Researcher: The target is a tail fiber assembly protein from Salmonella enterica, with this sequence: MRHVKNFTKTTELTLVQQKLSENCSIQFIHDESGVDWYVLQKLFQPDTLKIQYDKTGLIIAADKDATKLFPPNCSVVEFADTDIPDGFQPGNFTYSNGVIAPVQIDYV

The starting design is an 83-residue minibinder: SRAALRVLIEEIYYALKHETRNMMRKVRSEADLRQLEQIEADLDRILEEVDADPDMTEEELEEKIDQLFDLQEQLKGVIKRNQ

Where does it sit on the target?

Modeller: The site spans helices and loops. It includes the target's nonpolar Val16, Leu20, Ile26, Phe28 and Val39, along with Tyr38, Thr67 and the charged Asp36 and Lys42. The binder's first helix supplies most contacts, and its third meets the target around Lys19 and Leu20. All structures and outcomes here are computed rather than measured, with each effect based on how a prediction rates the interface.

Researcher: Does the Val7 to Leu mutant retain less affinity than the starting design?

Modeller: Yes, it is predicted to retain less. Val7, on the binder's first helix, rests against target Val39, whereas leucine only grazes it. The shorter, beta-branched shape seems to fit better, and Val7 stays.

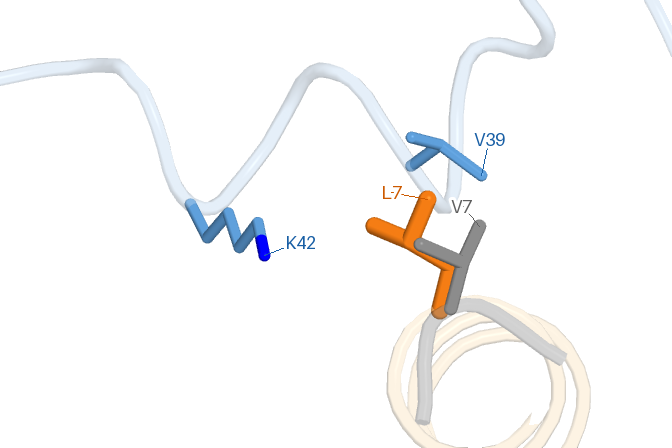
Val7 to Leu beside target Val39 and Lys42, with the old side chain gray, the new one orange and target residues blue. Each close-up shows one of several predicted models, with close polar atoms joined by dashes; a bond that most other predictions lack is treated as absent in the text.

Researcher: Is it true, as my colleague thinks, that His18 to Arg binds more poorly than the working design, our best so far?

Modeller: Yes, predicted binding is far poorer. His18, on the first helix, lies against target Tyr38 and Phe70. The mutant has no reliable placement, so I can only infer that a long, charged chain suits these aromatic neighbors less than a compact ring.

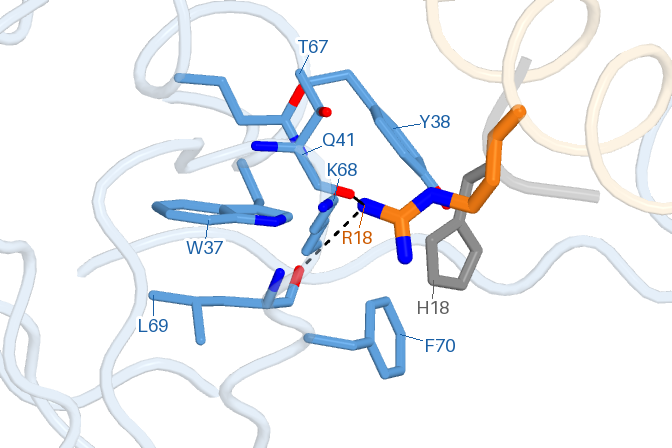
His18 to Arg near target Tyr38, Thr67, Lys68 and Phe70.

Researcher: True or false: Leu47 to Phe binds less tightly than the working design.

Modeller: False; it is predicted to bind more tightly. Leu47, on the second helix, has no steady target contact, while phenylalanine just reaches target Lys42. Binder Tyr14 also gains contact with that lysine, and binder Lys17 with target Thr67, so the benefit may be partly indirect. Phe47 joins the working design.

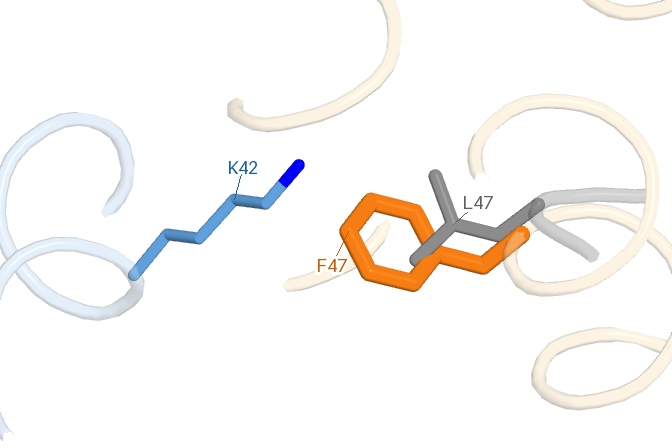
Leu47 to Phe with target Lys42.

Researcher: Compare the working design with a mutant carrying Tyr14 to Trp and Ala15 to Tyr. Which binds more tightly?

Modeller: The working design, by a wide predicted margin. On the first helix, Tyr14 touches target Tyr38, Gln41, Lys42 and Thr67, and Ala15 sits against target Phe28 and Tyr38. The mutant cannot be placed with confidence. Crowding is plausible, but I cannot assign it to either substitution.

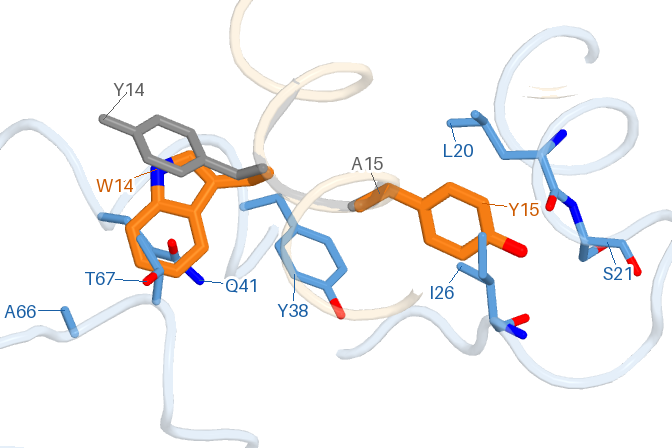
Tyr14 to Trp and Ala15 to Tyr, laid onto the earlier pose, near target Leu20, Ile26, Tyr38 and Thr67.

Researcher: Would Gln72 to Leu bind better or worse than the working design?

Modeller: Neither; the prediction is about the same. Gln72, on the third helix, hydrogen bonds to the backbone of target Lys19 and Leu20. Leucine packs against both instead. Binder Lys76 gains hydrogen bonds to the backbone of target Lys19 and Glu22, while binder Phe69 loses target Leu20. These trades appear to cancel, and Gln72 stays.

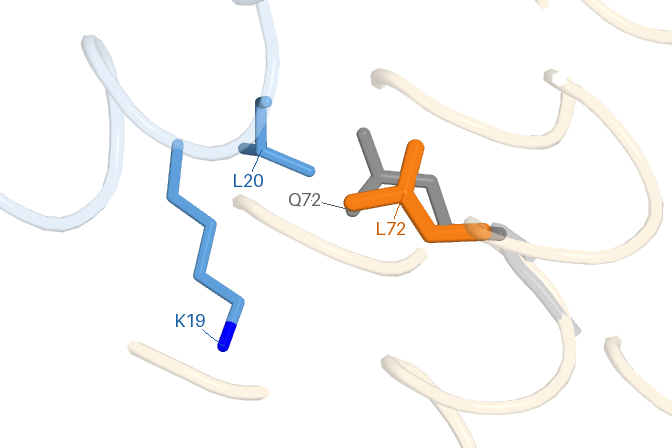
Gln72 to Leu with target Lys19 and Leu20.

Researcher: Does Tyr14 to His leave binding unchanged?

Modeller: No, predicted binding drops sharply. Histidine still touches target Tyr38 and hydrogen bonds to Gln41, but loses tyrosine's contacts with Lys42 and Thr67. Binder Lys17 also parts from that threonine. The smaller ring apparently cannot span this patch.

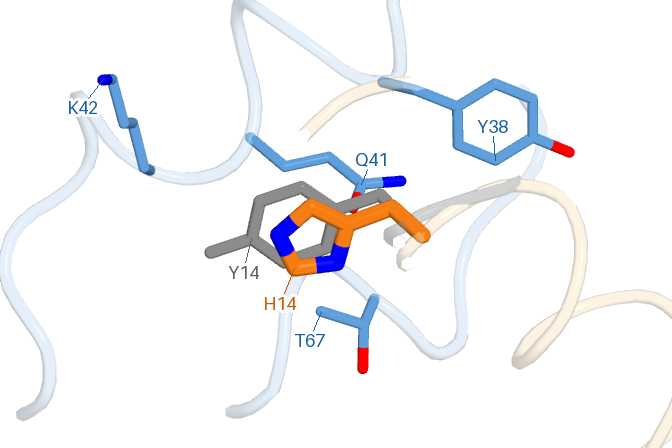
Tyr14 to His among target Tyr38, Gln41, Lys42 and Thr67.

Researcher: Does Leu16 to Ala retain less affinity than the working design?

Modeller: Yes, far less in the prediction. Leu16, on the first helix, leans on target Leu20, and with alanine no dependable binding pose emerges. A methyl group is probably too short to cover that nonpolar surface.

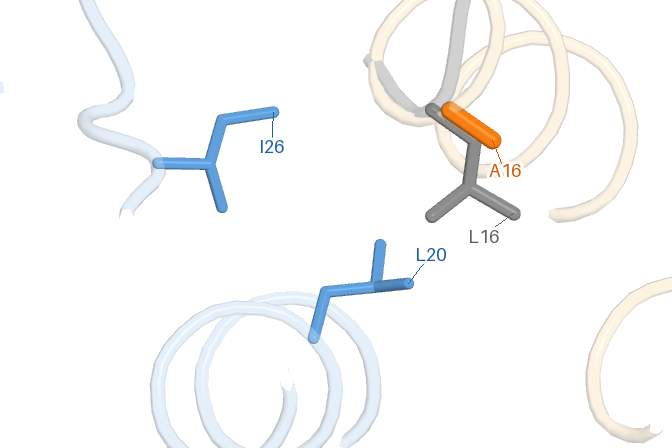
Leu16 to Ala beside target Leu20 and Ile26.

Researcher: My colleague expects Glu11 to Leu to bind more poorly than the working design. Do you agree?

Modeller: No, it is predicted to bind more strongly. Glu11, on the first helix, hydrogen bonds to target Gln17 and touches Val39, but puts its negative charge near Asp36. Leucine gives up the hydrogen bond and nestles against target Phe28, Asp36, Tyr38 and Val39. Less repulsion and more nonpolar contact probably both help. Leu11 is carried forward.

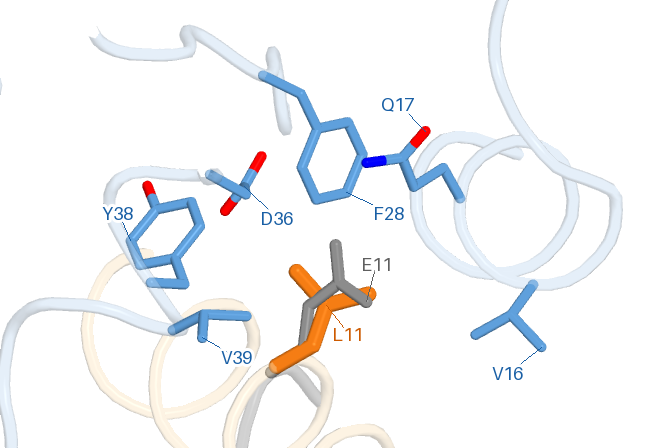
Glu11 to Leu among target Gln17, Phe28, Asp36, Tyr38 and Val39.

Researcher: True or false: combining Ala15 to Phe with Glu19 to Asn loosens binding.

Modeller: True, and the predicted loss is large. Phenylalanine keeps alanine's neighbors and adds target Leu20, Cys24 and Ile26. A turn along the helix, Asn19 keeps target Ile26 but loses glutamate's packing and backbone hydrogen bond with target Ser25. Either crowding or that lost bond could be responsible; extra contacts need not mean a better fit.

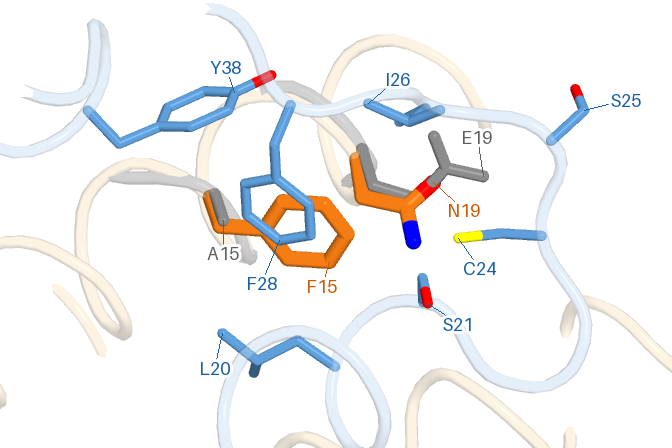
Ala15 to Phe and Glu19 to Asn near target Leu20, Ser25, Ile26, Phe28 and Tyr38.

Researcher: Which binds more tightly, the working design or a mutant with Glu48 to Asp and Gln72 to His?

Modeller: Neither; they look equivalent in the prediction. Position 48, on the second helix, makes no lasting target contact either way. His72 keeps the packing and backbone hydrogen bond with target Leu20, but not the bond to Lys19. Binder Leu11 gains target Gln17, and binder Lys76 loses a salt bridge to target Glu22. Neither substitution is kept.

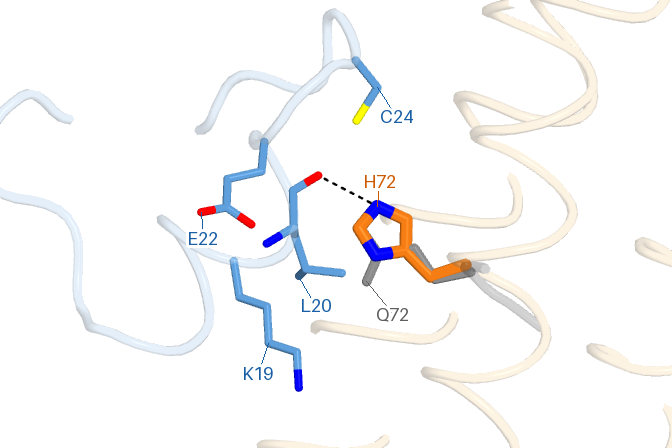
Gln72 to His near target Lys19, Leu20, Glu22 and Cys24.

Researcher: Would Leu16 to Ala together with Phe47 to Met bind better or worse?

Modeller: Far worse than the working design, as modelled. Leu16 contacts target Leu20 and Phe47 brushes target Lys42, but the mutant's position is too uncertain to read contacts. Ala16 alone is already damaging, so methionine's share is unknown.

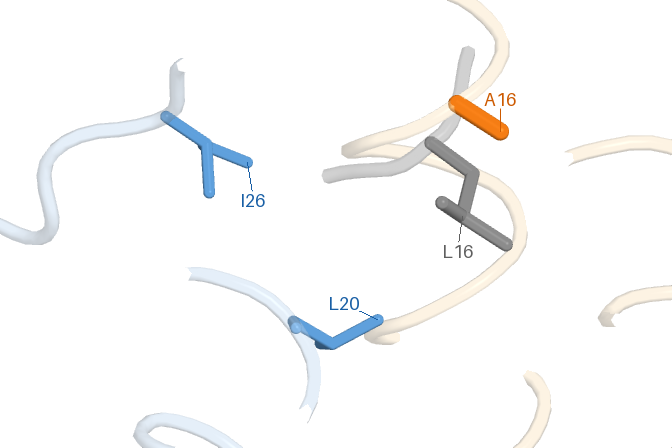
Leu16 to Ala with target Leu20 and Ile26.

Researcher: Does Ala15 to Asn leave binding unchanged?

Modeller: No, computed binding falls steeply. Alanine fits against target Phe28 and Tyr38, while the mutant finds no convincing pose. A larger, polar side chain may lack both room and hydrogen bond partners there.

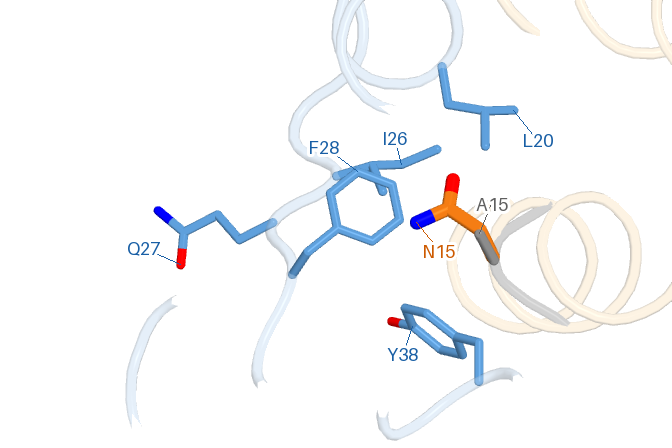
Ala15 to Asn, laid onto the earlier pose, near target Leu20, Ile26, Phe28 and Tyr38.

Researcher: Does a mutant with Glu10 to Trp and Gln72 to Leu retain less affinity than the working design?

Modeller: No, it is predicted to have more. On the first helix, Trp10 exchanges glutamate's salt bridge to target Lys42 for packing across Val39, Lys42 and Leu43. Leu72 repeats its earlier trade, with binder Lys76 gaining backbone hydrogen bonds and here losing its salt bridge to target Glu22. Leu72 alone is neutral in an earlier background, which points toward tryptophan, though no mutant isolates it. Both enter the working design.

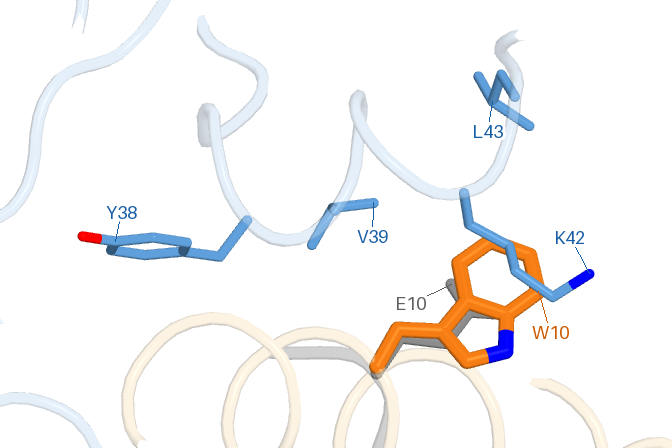
Glu10 to Trp beside target Tyr38, Val39, Lys42 and Leu43.

Researcher: My colleague thinks Ile12 to Ala binds more poorly than the working design. Is that so?

Modeller: Yes, the prediction agrees. Ile12, on the first helix, bridges target Val16 and Leu20, while alanine reaches only Leu20. Binder Phe69 regains that leucine, but binder Lys76 loses its hydrogen bond to target Lys19. Covering Val16 seems to matter.

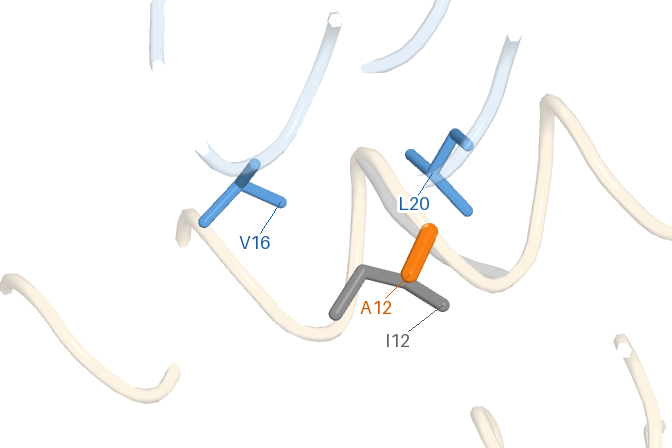
Ile12 to Ala with target Val16 and Leu20.

Researcher: True or false: Leu72 to Arg binds less tightly than the working design.

Modeller: True; it is expected to bind far less tightly. Leu72 lies against target Lys19 and Leu20, and the mutant has no trustworthy pose. Since glutamine, histidine and leucine are all tolerated, positive charge near that lysine, or arginine's length, is a likelier cause than polarity.

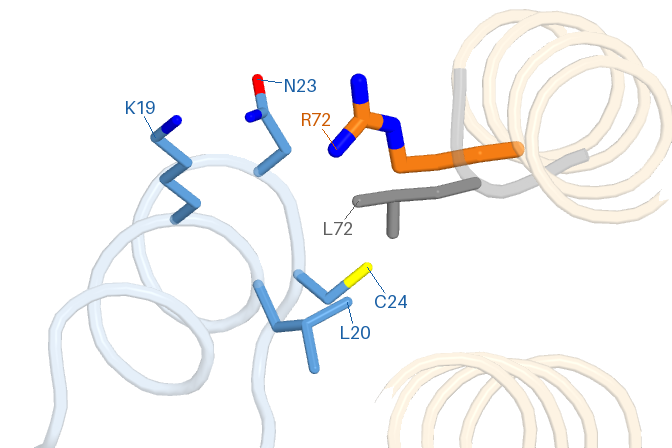
Leu72 to Arg near target Lys19, Leu20, Asn23 and Cys24.

Researcher: Compare Leu11 to Met with the working design: which binds more tightly?

Modeller: Neither; predicted binding is comparable. Leu11 now touches target Phe28, Asp36 and Val39. Methionine adds Val16, Gln17 and Tyr38, while binder Lys17 loses target Thr67. Either uncharged, nonpolar chain appears to serve, and Leu11 stays.

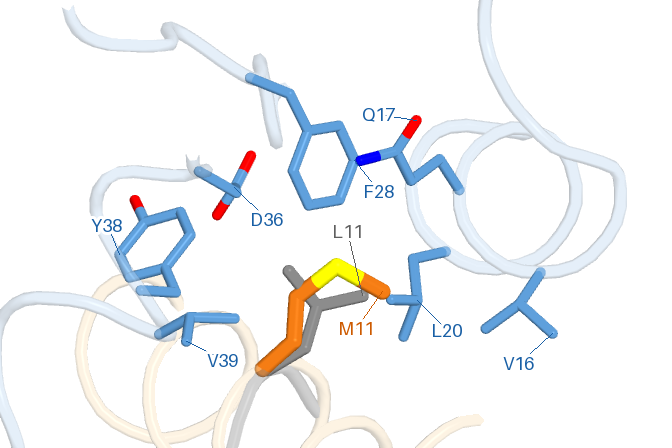
Leu11 to Met among target Val16, Gln17, Phe28, Asp36, Tyr38 and Val39.

Researcher: Would Ala15 to Val bind better or worse than the working design?

Modeller: Much worse, by prediction. Alanine now touches target Tyr38, and valine also meets Leu20, Ile26 and Phe28. Among the accompanying shifts, binder Leu11, Leu16 and Lys17 lose target Phe28, Leu20 and Thr67, respectively. Even modest bulk here seems to unseat the neighbors.

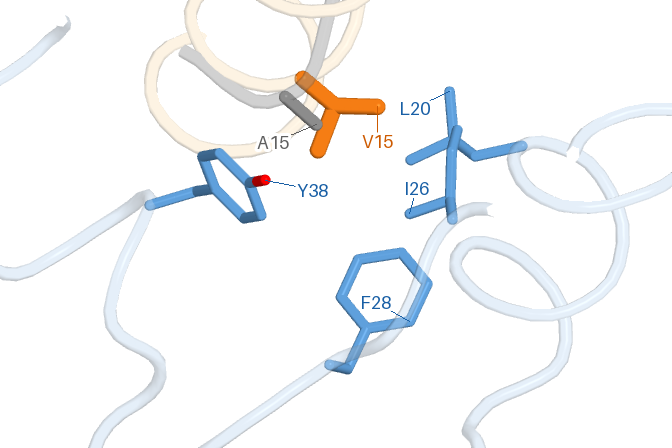
Ala15 to Val among target Leu20, Ile26, Phe28 and Tyr38.

Researcher: Does pairing Leu11 to Glu with Ile12 to Leu leave binding unchanged?

Modeller: No, modelled binding goes down a long way. Glu11 recovers its hydrogen bond to target Gln17, but loses Phe28 and returns negative charge beside Asp36. Leu12 keeps target Leu20 but misses Val16. Binder His18 also shifts its hydrogen bond from target Thr67 to Tyr38. Both substitutions could contribute.

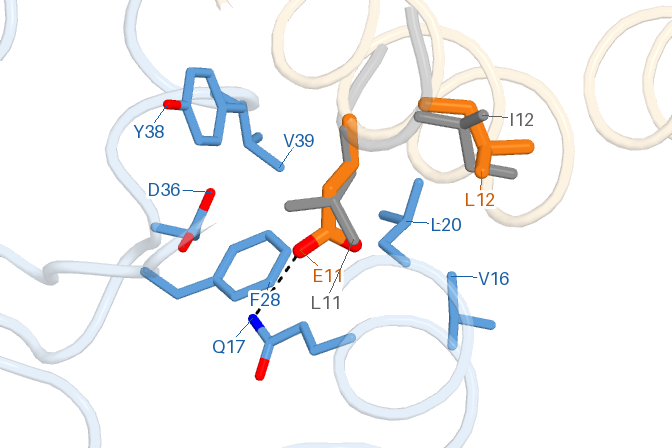
Leu11 to Glu and Ile12 to Leu near target Val16, Gln17, Leu20, Phe28 and Asp36.

Researcher: Does Leu16 to Tyr retain less affinity than the working design?

Modeller: Yes, its predicted affinity is far lower. Tyrosine keeps target Leu20 and adds Ile26, but binder Ile12 loses target Val16, and binder Leu72 loses target Lys19 and Leu20. The ring may wedge the surfaces apart. Taken with alanine's result, this suggests a medium-sized side chain fits best.

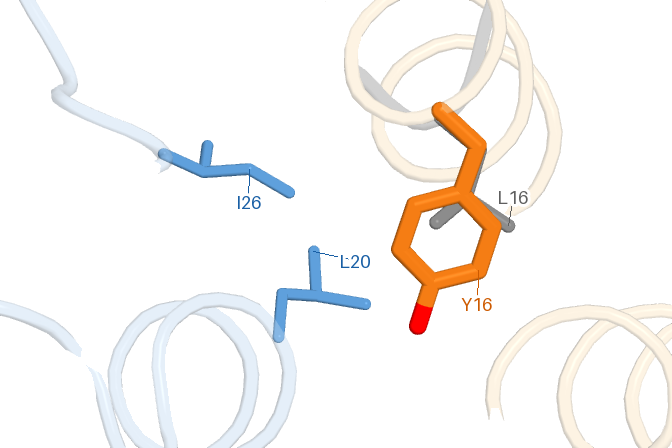
Leu16 to Tyr beside target Leu20 and Ile26.

Researcher: Which design is best overall?

Modeller: The one carrying Glu10 to Trp, Glu11 to Leu, Leu47 to Phe and Gln72 to Leu. It is predicted to bind far better than the start, with a confidently modelled interface. Its sequence is: SRAALRVLIWLIYYALKHETRNMMRKVRSEADLRQLEQIEADLDRIFEEVDADPDMTEEELEEKIDQLFDLLEQLKGVIKRNQ

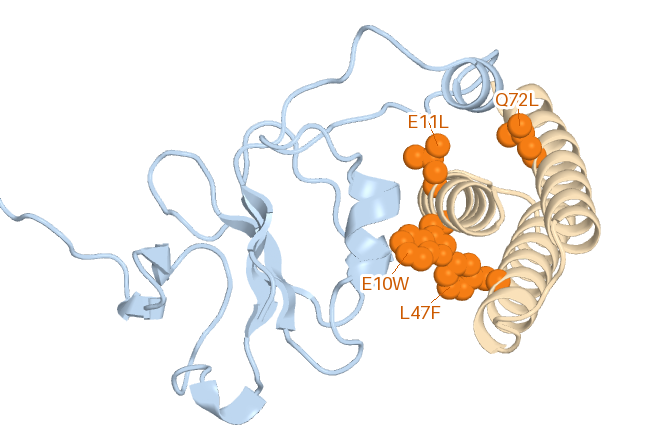
The final complex, with the target pale blue, the binder pale orange and side chains that differ from the start as orange spheres.

Researcher: What does this target want from a binder?

Modeller: The predictions favor a first helix with a closely fitted, largely nonpolar face. That means valine at 7 against target Val39, leucine or methionine at 11 near target Phe28 and Asp36, isoleucine at 12 across target Val16 and Leu20, and leucine at 16 on that same Leu20. Around target Tyr38, they favor the binder's Tyr14, small Ala15 and His18.

Near target Lys42, they favor binder Phe47 and probably Trp10. On the third helix, position 72 accepts leucine, glutamine or histidine.

They disfavor negative charge at binder position 11, arginine at 18 or 72, shrinking 12, 14 or 16, and tyrosine at 16. Every mutant that enlarges Ala15 fares far worse, even when it gains contacts, so the predictions favor added bulk only where the surrounding interface has room for it.